Designing a nanobody against muconolactone delta-isomerase

The target is muconolactone delta-isomerase from Sphingomonadaceae: MDFMVEMEIGVPPDLDAETLADLTRRERERAVEIFEAGDFFQQVWVVPGQRSRIMICSAADAKELHETFQSLPAFPWCRFKVSPLIGQAPGAPICPVD

The starting nanobody, numbered sequentially along its chain, is: DVQLVESGGGLVQAGGSLRVSCAASGRTFSLELMGWFRQAPGKEREFVAAINLSSGSTYYADSVKGRFTISRDSAKNTVYLQMNSLKPEDTAVYYCAAAKRFLEEFVGLRKLYDYWGQGTQVTVSS

Modelled complex:
């Protein structure tokens, strides 16, 4: 299944620099593991002027999607808005009947 | 549907400079990222540099920062790698690579790249 995901990260503003650097490093390491293991990250855009991303993610179901995000070190400071997507075949009507 | 052709490889003395080029042809408007990987004998193919074709943002492996510069012809689908202060350790086959997706966190990973050139040999003698 495909999902459109809006992700915003808001770490505590008084987090010390060493802790933030360690969190950032661990976040990247986990994201690379997810990318290498499968096709979870399909598209990622940085939203200009914000600490946010818009993503297209692929997972078996909403549970796998949730557990994958839960595995990210920054998860406690992330907000997610998830929209499940229904794929359309090339040449399908603009307005899907089902 | 995208082809990549490298040129400009050769033999150069240590401390010297060399510029390699990569020309993309075919459905090139679909490309978001172009870059370079290299493979020395007995080693895995490793990331060297990449450029975002829209923003012009550049990315470098730590081993080449300050010595290598990636650039793009603004009018063409050609990417250049200027290699300065060359070392014998830079000896490798240099592969051009291109991707339809830009995932900034993963620009150094081979899995991101959809298209590959045949490679050009760069040899740095001492």
């Amino acid at each position: 299944m495909d999902f459109m995901v809006e992700m915003e990260i808001g770490v505590p503003p008084d987090l010390d620099a060493e802790t933030l650097a360690d969190l950032t490093r661990r976040e990247r390491e986990r994201a690379v593991e997810i990318f290498e293991a499968g096709d979870f990250f399909q598209q990622v855009w940085v939203v200009p002027g914000q600490r946010s991303r818009i993503m297209i993610c692929s997972a078996a179901d909403a549970k796998e999607l949730h557990e994958t995000f839960q595995s990210l070190p920054a998860f406690p400071w992330c907000r997610f808005k998830v929209s499940p997507l229904i794929g359309q075949a090339p040449g399908a009507p603009i307005c899907p009947v089902d | 549907d995208v082809q990549l052709v490298e040129s400009g490889g050769g033999l150069v003395q240590a401390g010297g400079s060399l510029r390699v080029s990569c020309a993309a042809s075919g459905r090139t408007f679909s490309l978001e990222l172009m870059g370079w990987f290299r493979q020395a004998p007995g080693k895995e193919r490793e990331f060297v540099a990449a450029i975002n074709l829209s923003s012009g943002s550049t990315y470098y492996a730590d081993s080449v920062k300050g010595r290598f510069t990636i650039s793009r012809d603004s009018a063409k689908n050609t990417v250049y790698l200027q290699m300065n202060s060359l070392k014998p350790e830079d000896t490798a086959v240099y592969y051009c690579a291109a991707a339809k997706r830009f995932l900034e966190e993963f620009v150094g990973l081979r899995k991101l790249y959809d298209y590959w050139g045949q490679g050009t040999q760069v040899t740095v003698s001492s």

All structures and binding outcomes described here are computed predictions, not measurements.

The first step puts isoleucine in place of Leu103, arginine in place of Leu109 and phenylalanine in place of Leu112, all in the nanobody's CDR3 loop. Leu103 lies against the target's strand residues Gln43 and Val44, Leu109 against its helix residues Val32, Phe35 and Glu36, and Leu112 against its Phe35. The variant comes out far behind in the prediction, with no reliable binding position. No single substitution can be blamed, and the starting design remains the parent, the best design so far.

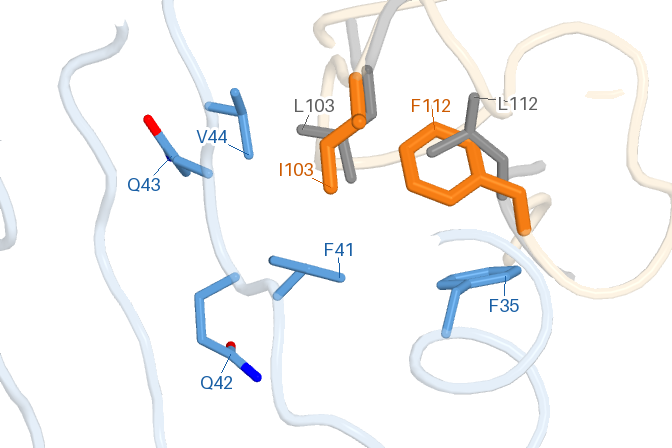
Isoleucine at 103 and phenylalanine at 112 near the target's Phe35, Gln43 and Val44, with old side chains gray, new ones orange and target residues blue. Each close-up shows one of several predicted models, with close polar atoms joined by dashes; the text counts only contacts that most of the models share.

The second step tries serine in place of Arg101, glutamate in place of Phe102 and glycine in place of Glu105. Arg101 hydrogen-bonds to the backbone of the target's Phe41, and Phe102 grazes its Val44. Glu105 forms a salt bridge with the target's Arg53 and a backbone hydrogen bond to its Arg28. Computed binding goes down. Ser101 bonds to the target's Gln43 instead, Glu102 still grazes Val44, and Gly105 keeps only the backbone bond. Serine's shorter reach and glycine's flexibility may both contribute.

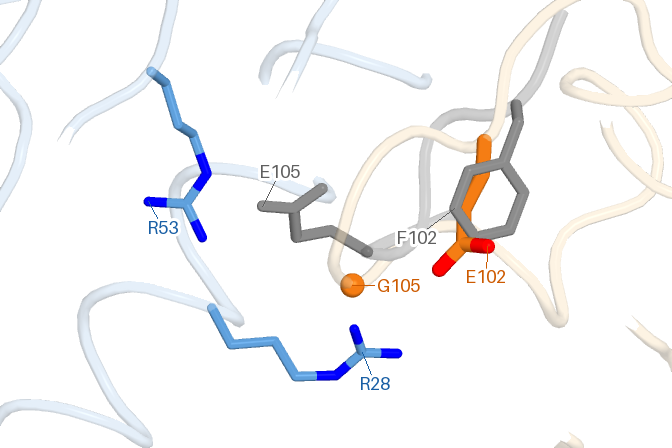
Glycine at 105 and glutamate at 102, with the target's Arg28 and Arg53.

Next come lysine in place of Phe106 and phenylalanine in place of Lys111. Phe106 nestles among the target's Ala31, Val32, Phe35 and Phe41. Lys111 rests on the target's Phe35, hydrogen-bonds to the backbone of Phe35 and Gly38, and pairs with Asp39. The change is expected to hurt badly, and the model cannot place the binder with confidence. A charge probably suits the hydrophobic patch poorly, while a phenyl ring cannot supply lysine's hydrogen bonds.

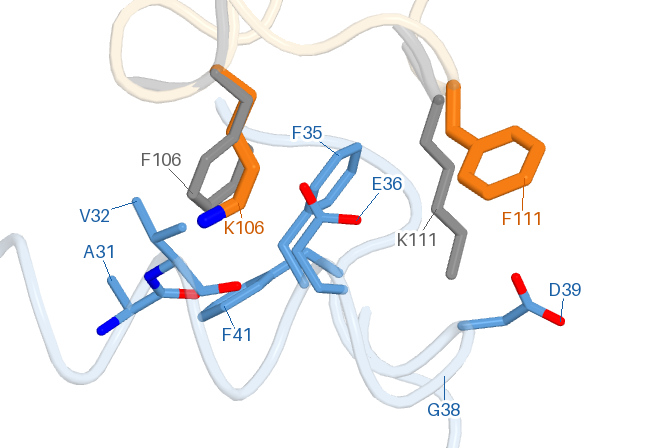
Lysine at 106 and phenylalanine at 111, overlaid on the parent's pose near the target's Phe35, Asp39 and Phe41.

Step four places arginine at Glu105, the partner of the target's Arg28 and Arg53, and lysine at Leu109, which covers part of the target helix. Computed binding falls sharply, leaving no dependable pose. Repulsion between Arg105 and the two target arginines is one plausible cause, though the lysine's share is unknown.

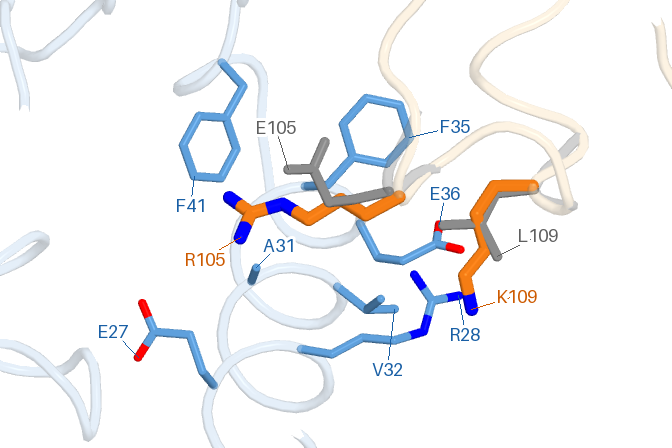
Arginine at 105 and lysine at 109, overlaid on the parent's pose beside the target's Arg28, Val32 and Glu36.

Step five has isoleucine in place of Phe106 and aspartate in place of Leu109, two residues that both touch the target's Val32 and Phe35. The prediction puts this variant far behind, with its placement uncertain. Isoleucine may fill the patch less well than a flat ring, and aspartate would bring a negative charge close to the target's Glu36.

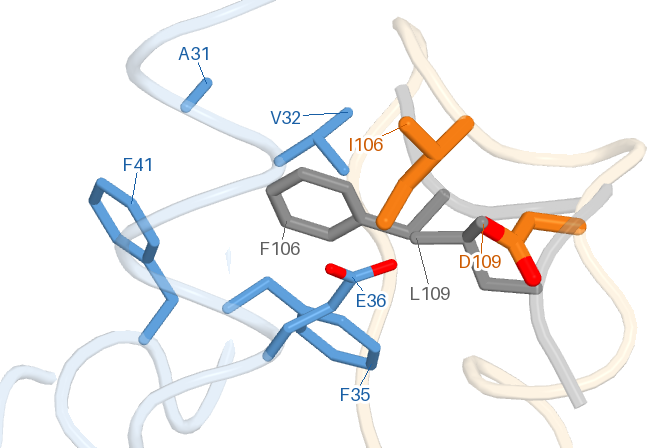
Isoleucine at 106 and aspartate at 109, with the target's Val32, Phe35, Glu36 and Phe41.

In step six, tyrosine replaces Phe106 in the hydrophobic patch, and isoleucine replaces Lys111, which bonds to the target backbone near the helix end. Computed binding drops steeply, and no convincing complex emerges. Tyrosine's hydroxyl may be hard to bury, but the loss of lysine's amino group could equally account for the result.

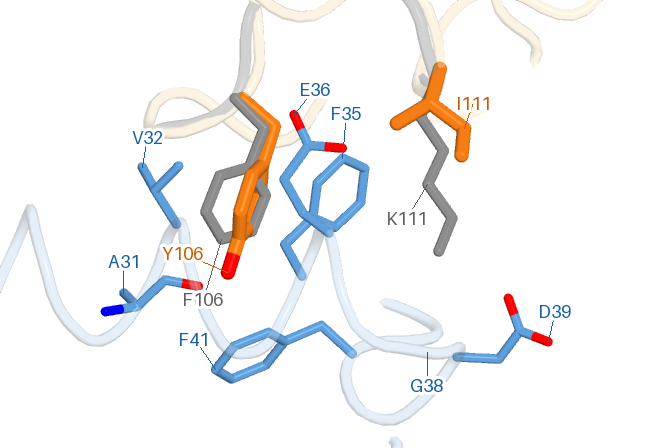
Tyrosine at 106 and isoleucine at 111, overlaid on the parent's pose near the target's Phe35, Gly38 and Phe41.

Step seven combines serine in place of Phe29, proline in place of Glu105 and arginine in place of Leu109. Phe29, in CDR1, has no lasting contact with the target. Glu105 engages the target's Arg28 and Arg53, and Leu109 its Val32, Phe35 and Glu36. This variant comes out ahead in the prediction and becomes the parent. Arg109 keeps the leucine's packing and adds a salt bridge to Glu36. Pro105 only brushes the target's Val32 and Arg53, and Ser29 stays out of contact. The new charge pair and a stiffer loop may outweigh the lost glutamate bonds. Arg109 was also present in step one, so it is not sufficient in every setting.

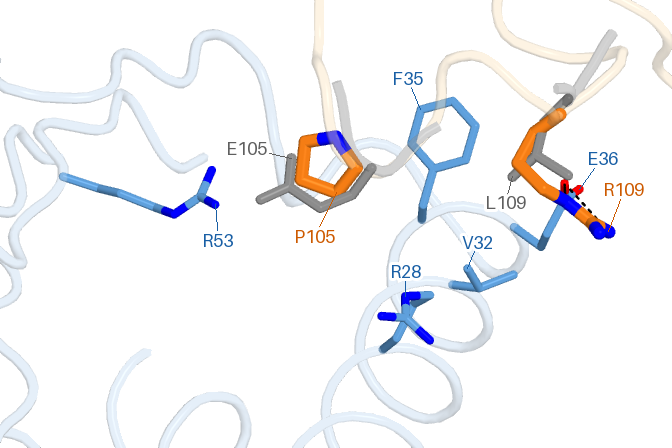
Arginine at 109 and proline at 105, with the target's Arg28, Val32, Phe35, Glu36 and Arg53.

Step eight introduces lysine in place of the binder's Glu32, a CDR1 residue with no regular target contact, and phenylalanine in place of Leu112, which leans on the target's Phe35. The pair is expected to hurt considerably. No trustworthy pose results, and the parent's contacts do not explain why.

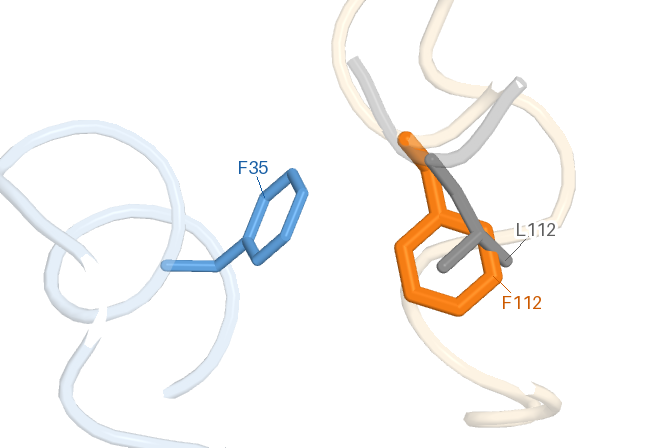
Phenylalanine at 112, with the target's Phe35.

Step nine tests leucine in place of Phe106 and tryptophan in place of Lys111. Phe106 still occupies its hydrophobic patch, while Lys111 in this parent bonds to the backbone of the target's Phe35, Glu36 and Gly38. The variant falls far behind in the prediction and finds no settled position. Leucine lacks an aromatic face, and bulky tryptophan is unlikely to reach several backbone carbonyls as lysine can.

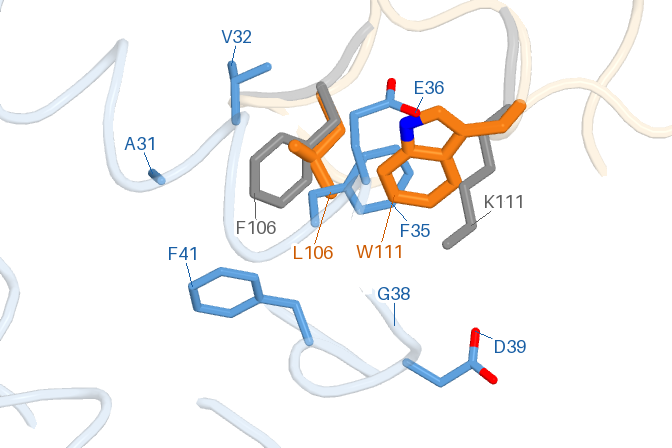
Leucine at 106 and tryptophan at 111, overlaid on the parent's pose near the target's Phe35, Glu36 and Gly38.

Step ten brings threonine in place of Glu104, glutamine in place of Phe106 and serine in place of Lys111. Glu104 only skims the target's Arg53, whereas the other two flank its Phe35. Computed binding goes far down, without a credible pose. Glutamine is probably too polar for the patch, and serine too short to reach the target backbone.

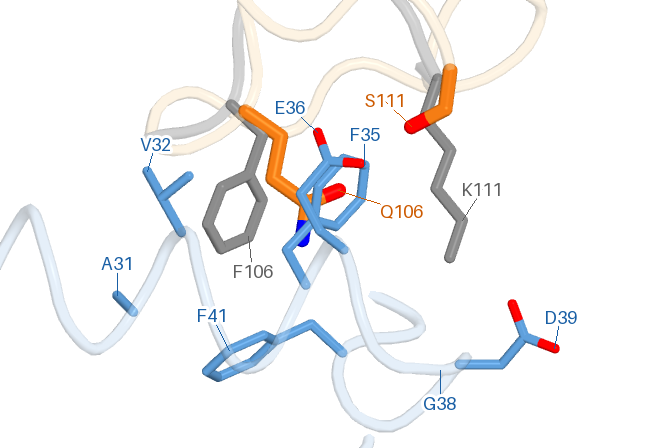
Glutamine at 106 and serine at 111, overlaid on the parent's pose near the target's Val32, Phe35 and Gly38.

Step eleven uses glutamine in place of Pro105, which lightly touches the target's Val32 and Arg53, and tyrosine in place of Arg109, the partner of its Glu36. The prediction leaves this design well behind the parent. Tyr109 still lies on the target's Val32 and Phe35 but loses Glu36, and Gln105 just reaches its Ala31. The missing salt bridge and a looser loop are both reasonable explanations.

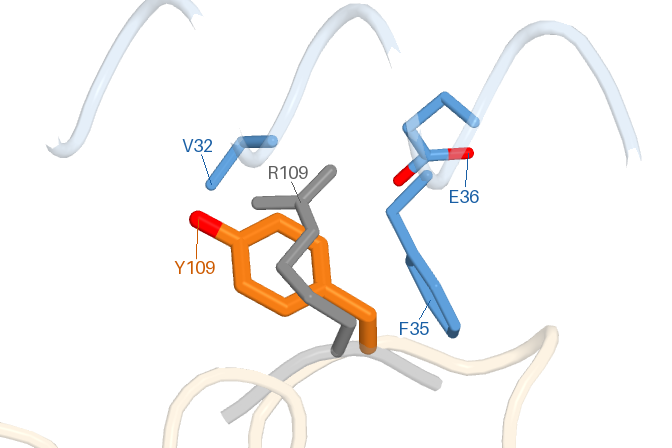
Tyrosine at 109, with the target's Val32, Phe35 and Glu36.

Step twelve puts isoleucine in place of Leu103, against the target's Gln43 and Val44, and phenylalanine in place of Leu112, against its Phe35. Computed binding goes up, and both substitutions are carried forward. Each new residue keeps the same partners, so any gain may lie in fit: isoleucine favors an extended backbone, and phenylalanine offers one ring to another. Both appeared with Arg109 in step one. This design differs from that one only by Ser29 and Pro105, which shows how much a predicted effect can depend on the surrounding sequence.

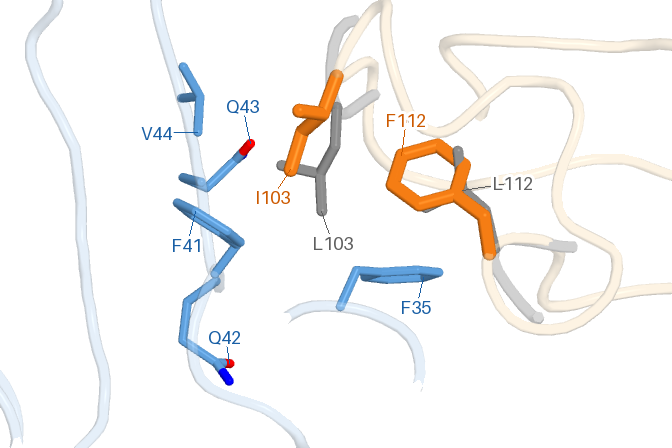
Isoleucine at 103 and phenylalanine at 112, with the target's Phe35, Gln43 and Val44.

Step thirteen sets tyrosine in place of Arg101 and histidine in place of Phe102. Arg101 now hydrogen-bonds to the backbone of the target's Phe41 and Gln42, while Phe102 has only glancing contact with its Val44. The substitutions are expected to hurt severely, and the binder's position becomes uncertain. Tyrosine probably cannot replace arginine's several hydrogen-bond donors, although His102 may also matter.

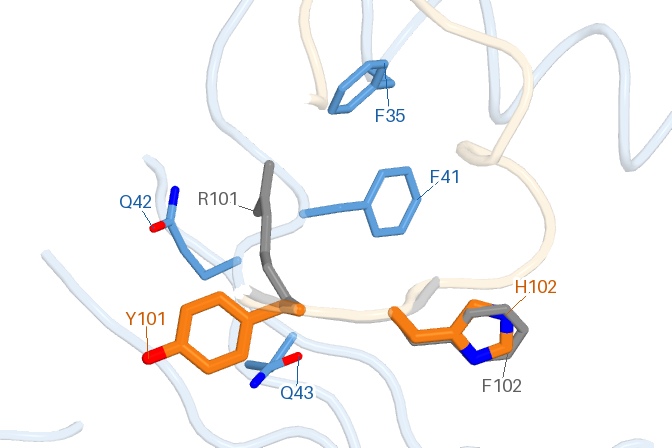
Tyrosine at 101 and histidine at 102, overlaid on the parent's pose near the target's Phe41, Gln42 and Gln43.

In step fourteen, leucine goes in place of Ile103, on the target's Gln43 and Val44, and methionine in place of Pro105, at the edge of its Arg28 and Val32. Computed binding declines steeply, with no well-defined complex. Since earlier parents accommodate Leu103, suspicion falls more on the loss of proline's backbone constraint, though this step does not isolate it.

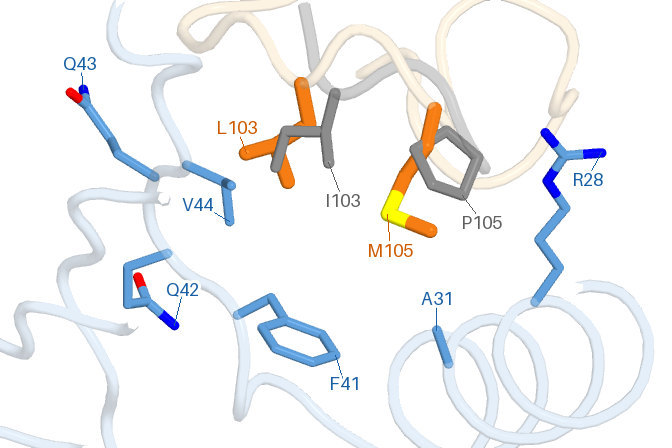
Leucine at 103 and methionine at 105, with the target's Arg28, Ala31, Gln43 and Val44.

Step fifteen turns to CDR1, with lysine in place of the binder's Glu32 and alanine in place of its Leu33. Neither consistently touches the target. The variant moves ahead in the prediction and becomes the parent. The new residues make no steady contact either, so the effect is presumably indirect, perhaps through the way CDR3 is supported. Lys32 and Phe112, unfavorable as a pair in step eight, are accommodated here.

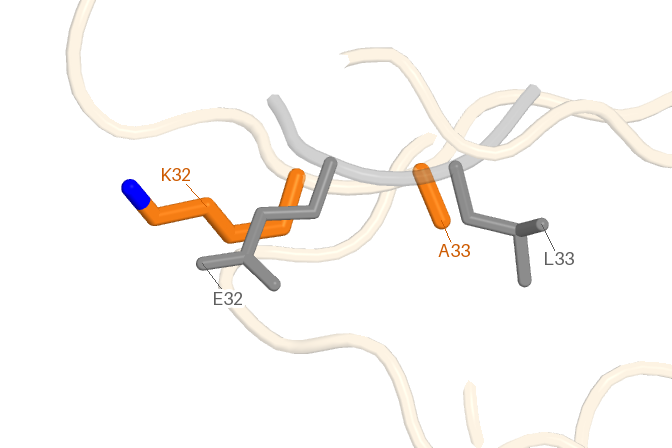
Lysine at 32 and alanine at 33 of the binder, with no target residue near enough to be drawn.

Step sixteen has asparagine in place of Glu104, which in this parent forms a salt bridge with the target's Arg28, and tyrosine in place of Phe106, amid its Ala31, Val32, Phe35 and Phe41. The prediction places the variant far behind and yields no secure pose. Asparagine removes the charge pair, and tyrosine adds a hydroxyl to a nonpolar site, so either could be responsible.

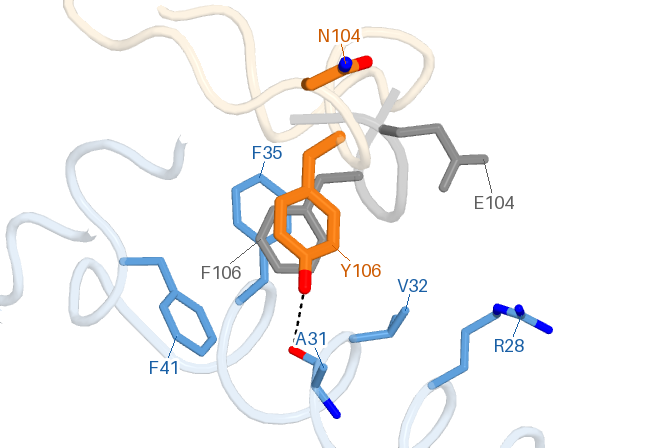
Tyrosine at 106 and asparagine at 104, with the target's Arg28, Val32, Phe35 and Phe41.

The best design overall comes from step fifteen and carries Ser29, Lys32, Ala33, Ile103, Pro105, Arg109 and Phe112. Its interface is modelled with confidence, and it is far ahead of the starting nanobody in predicted binding. Its sequence is: DVQLVESGGGLVQAGGSLRVSCAASGRTSSLKAMGWFRQAPGKEREFVAAINLSSGSTYYADSVKGRFTISRDSAKNTVYLQMNSLKPEDTAVYYCAAAKRFIEPFVGRRKFYDYWGQGTQVTVSS

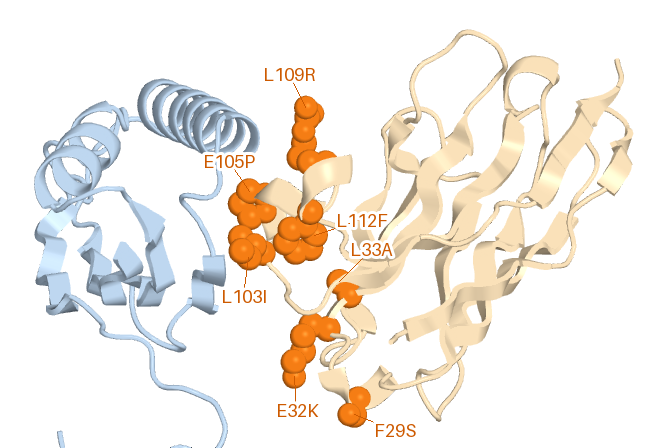
The whole final complex, with the target pale blue, the binder pale orange and side chains that differ from the start as orange spheres.

For this target, the predictions favor a CDR3 that covers the helix around Phe35 and the neighboring strand. At the center they favor phenylalanine at binder position 106, against the target's Ala31, Val32, Phe35 and Phe41, with hydrophobic support from isoleucine at 103 on the strand and phenylalanine at 112 on Phe35. Around this core they favor long, positive side chains: the binder's Arg101 and Lys111 bond to the target backbone, and its Arg109 both packs on the helix and pairs with Glu36. The binder's Glu104 complements the target's Arg28, and proline at 105 may hold the loop in shape.

The predictions argue against replacing Arg101, Phe106 or Lys111, against a positive charge at 105 and against a negative one at 109. Each of these changes came with other substitutions, so the individual preferences remain inferences. Several favored residues also appear in unfavorable combinations, so they are best kept as a set, including those in CDR1 that make no steady contact with the target.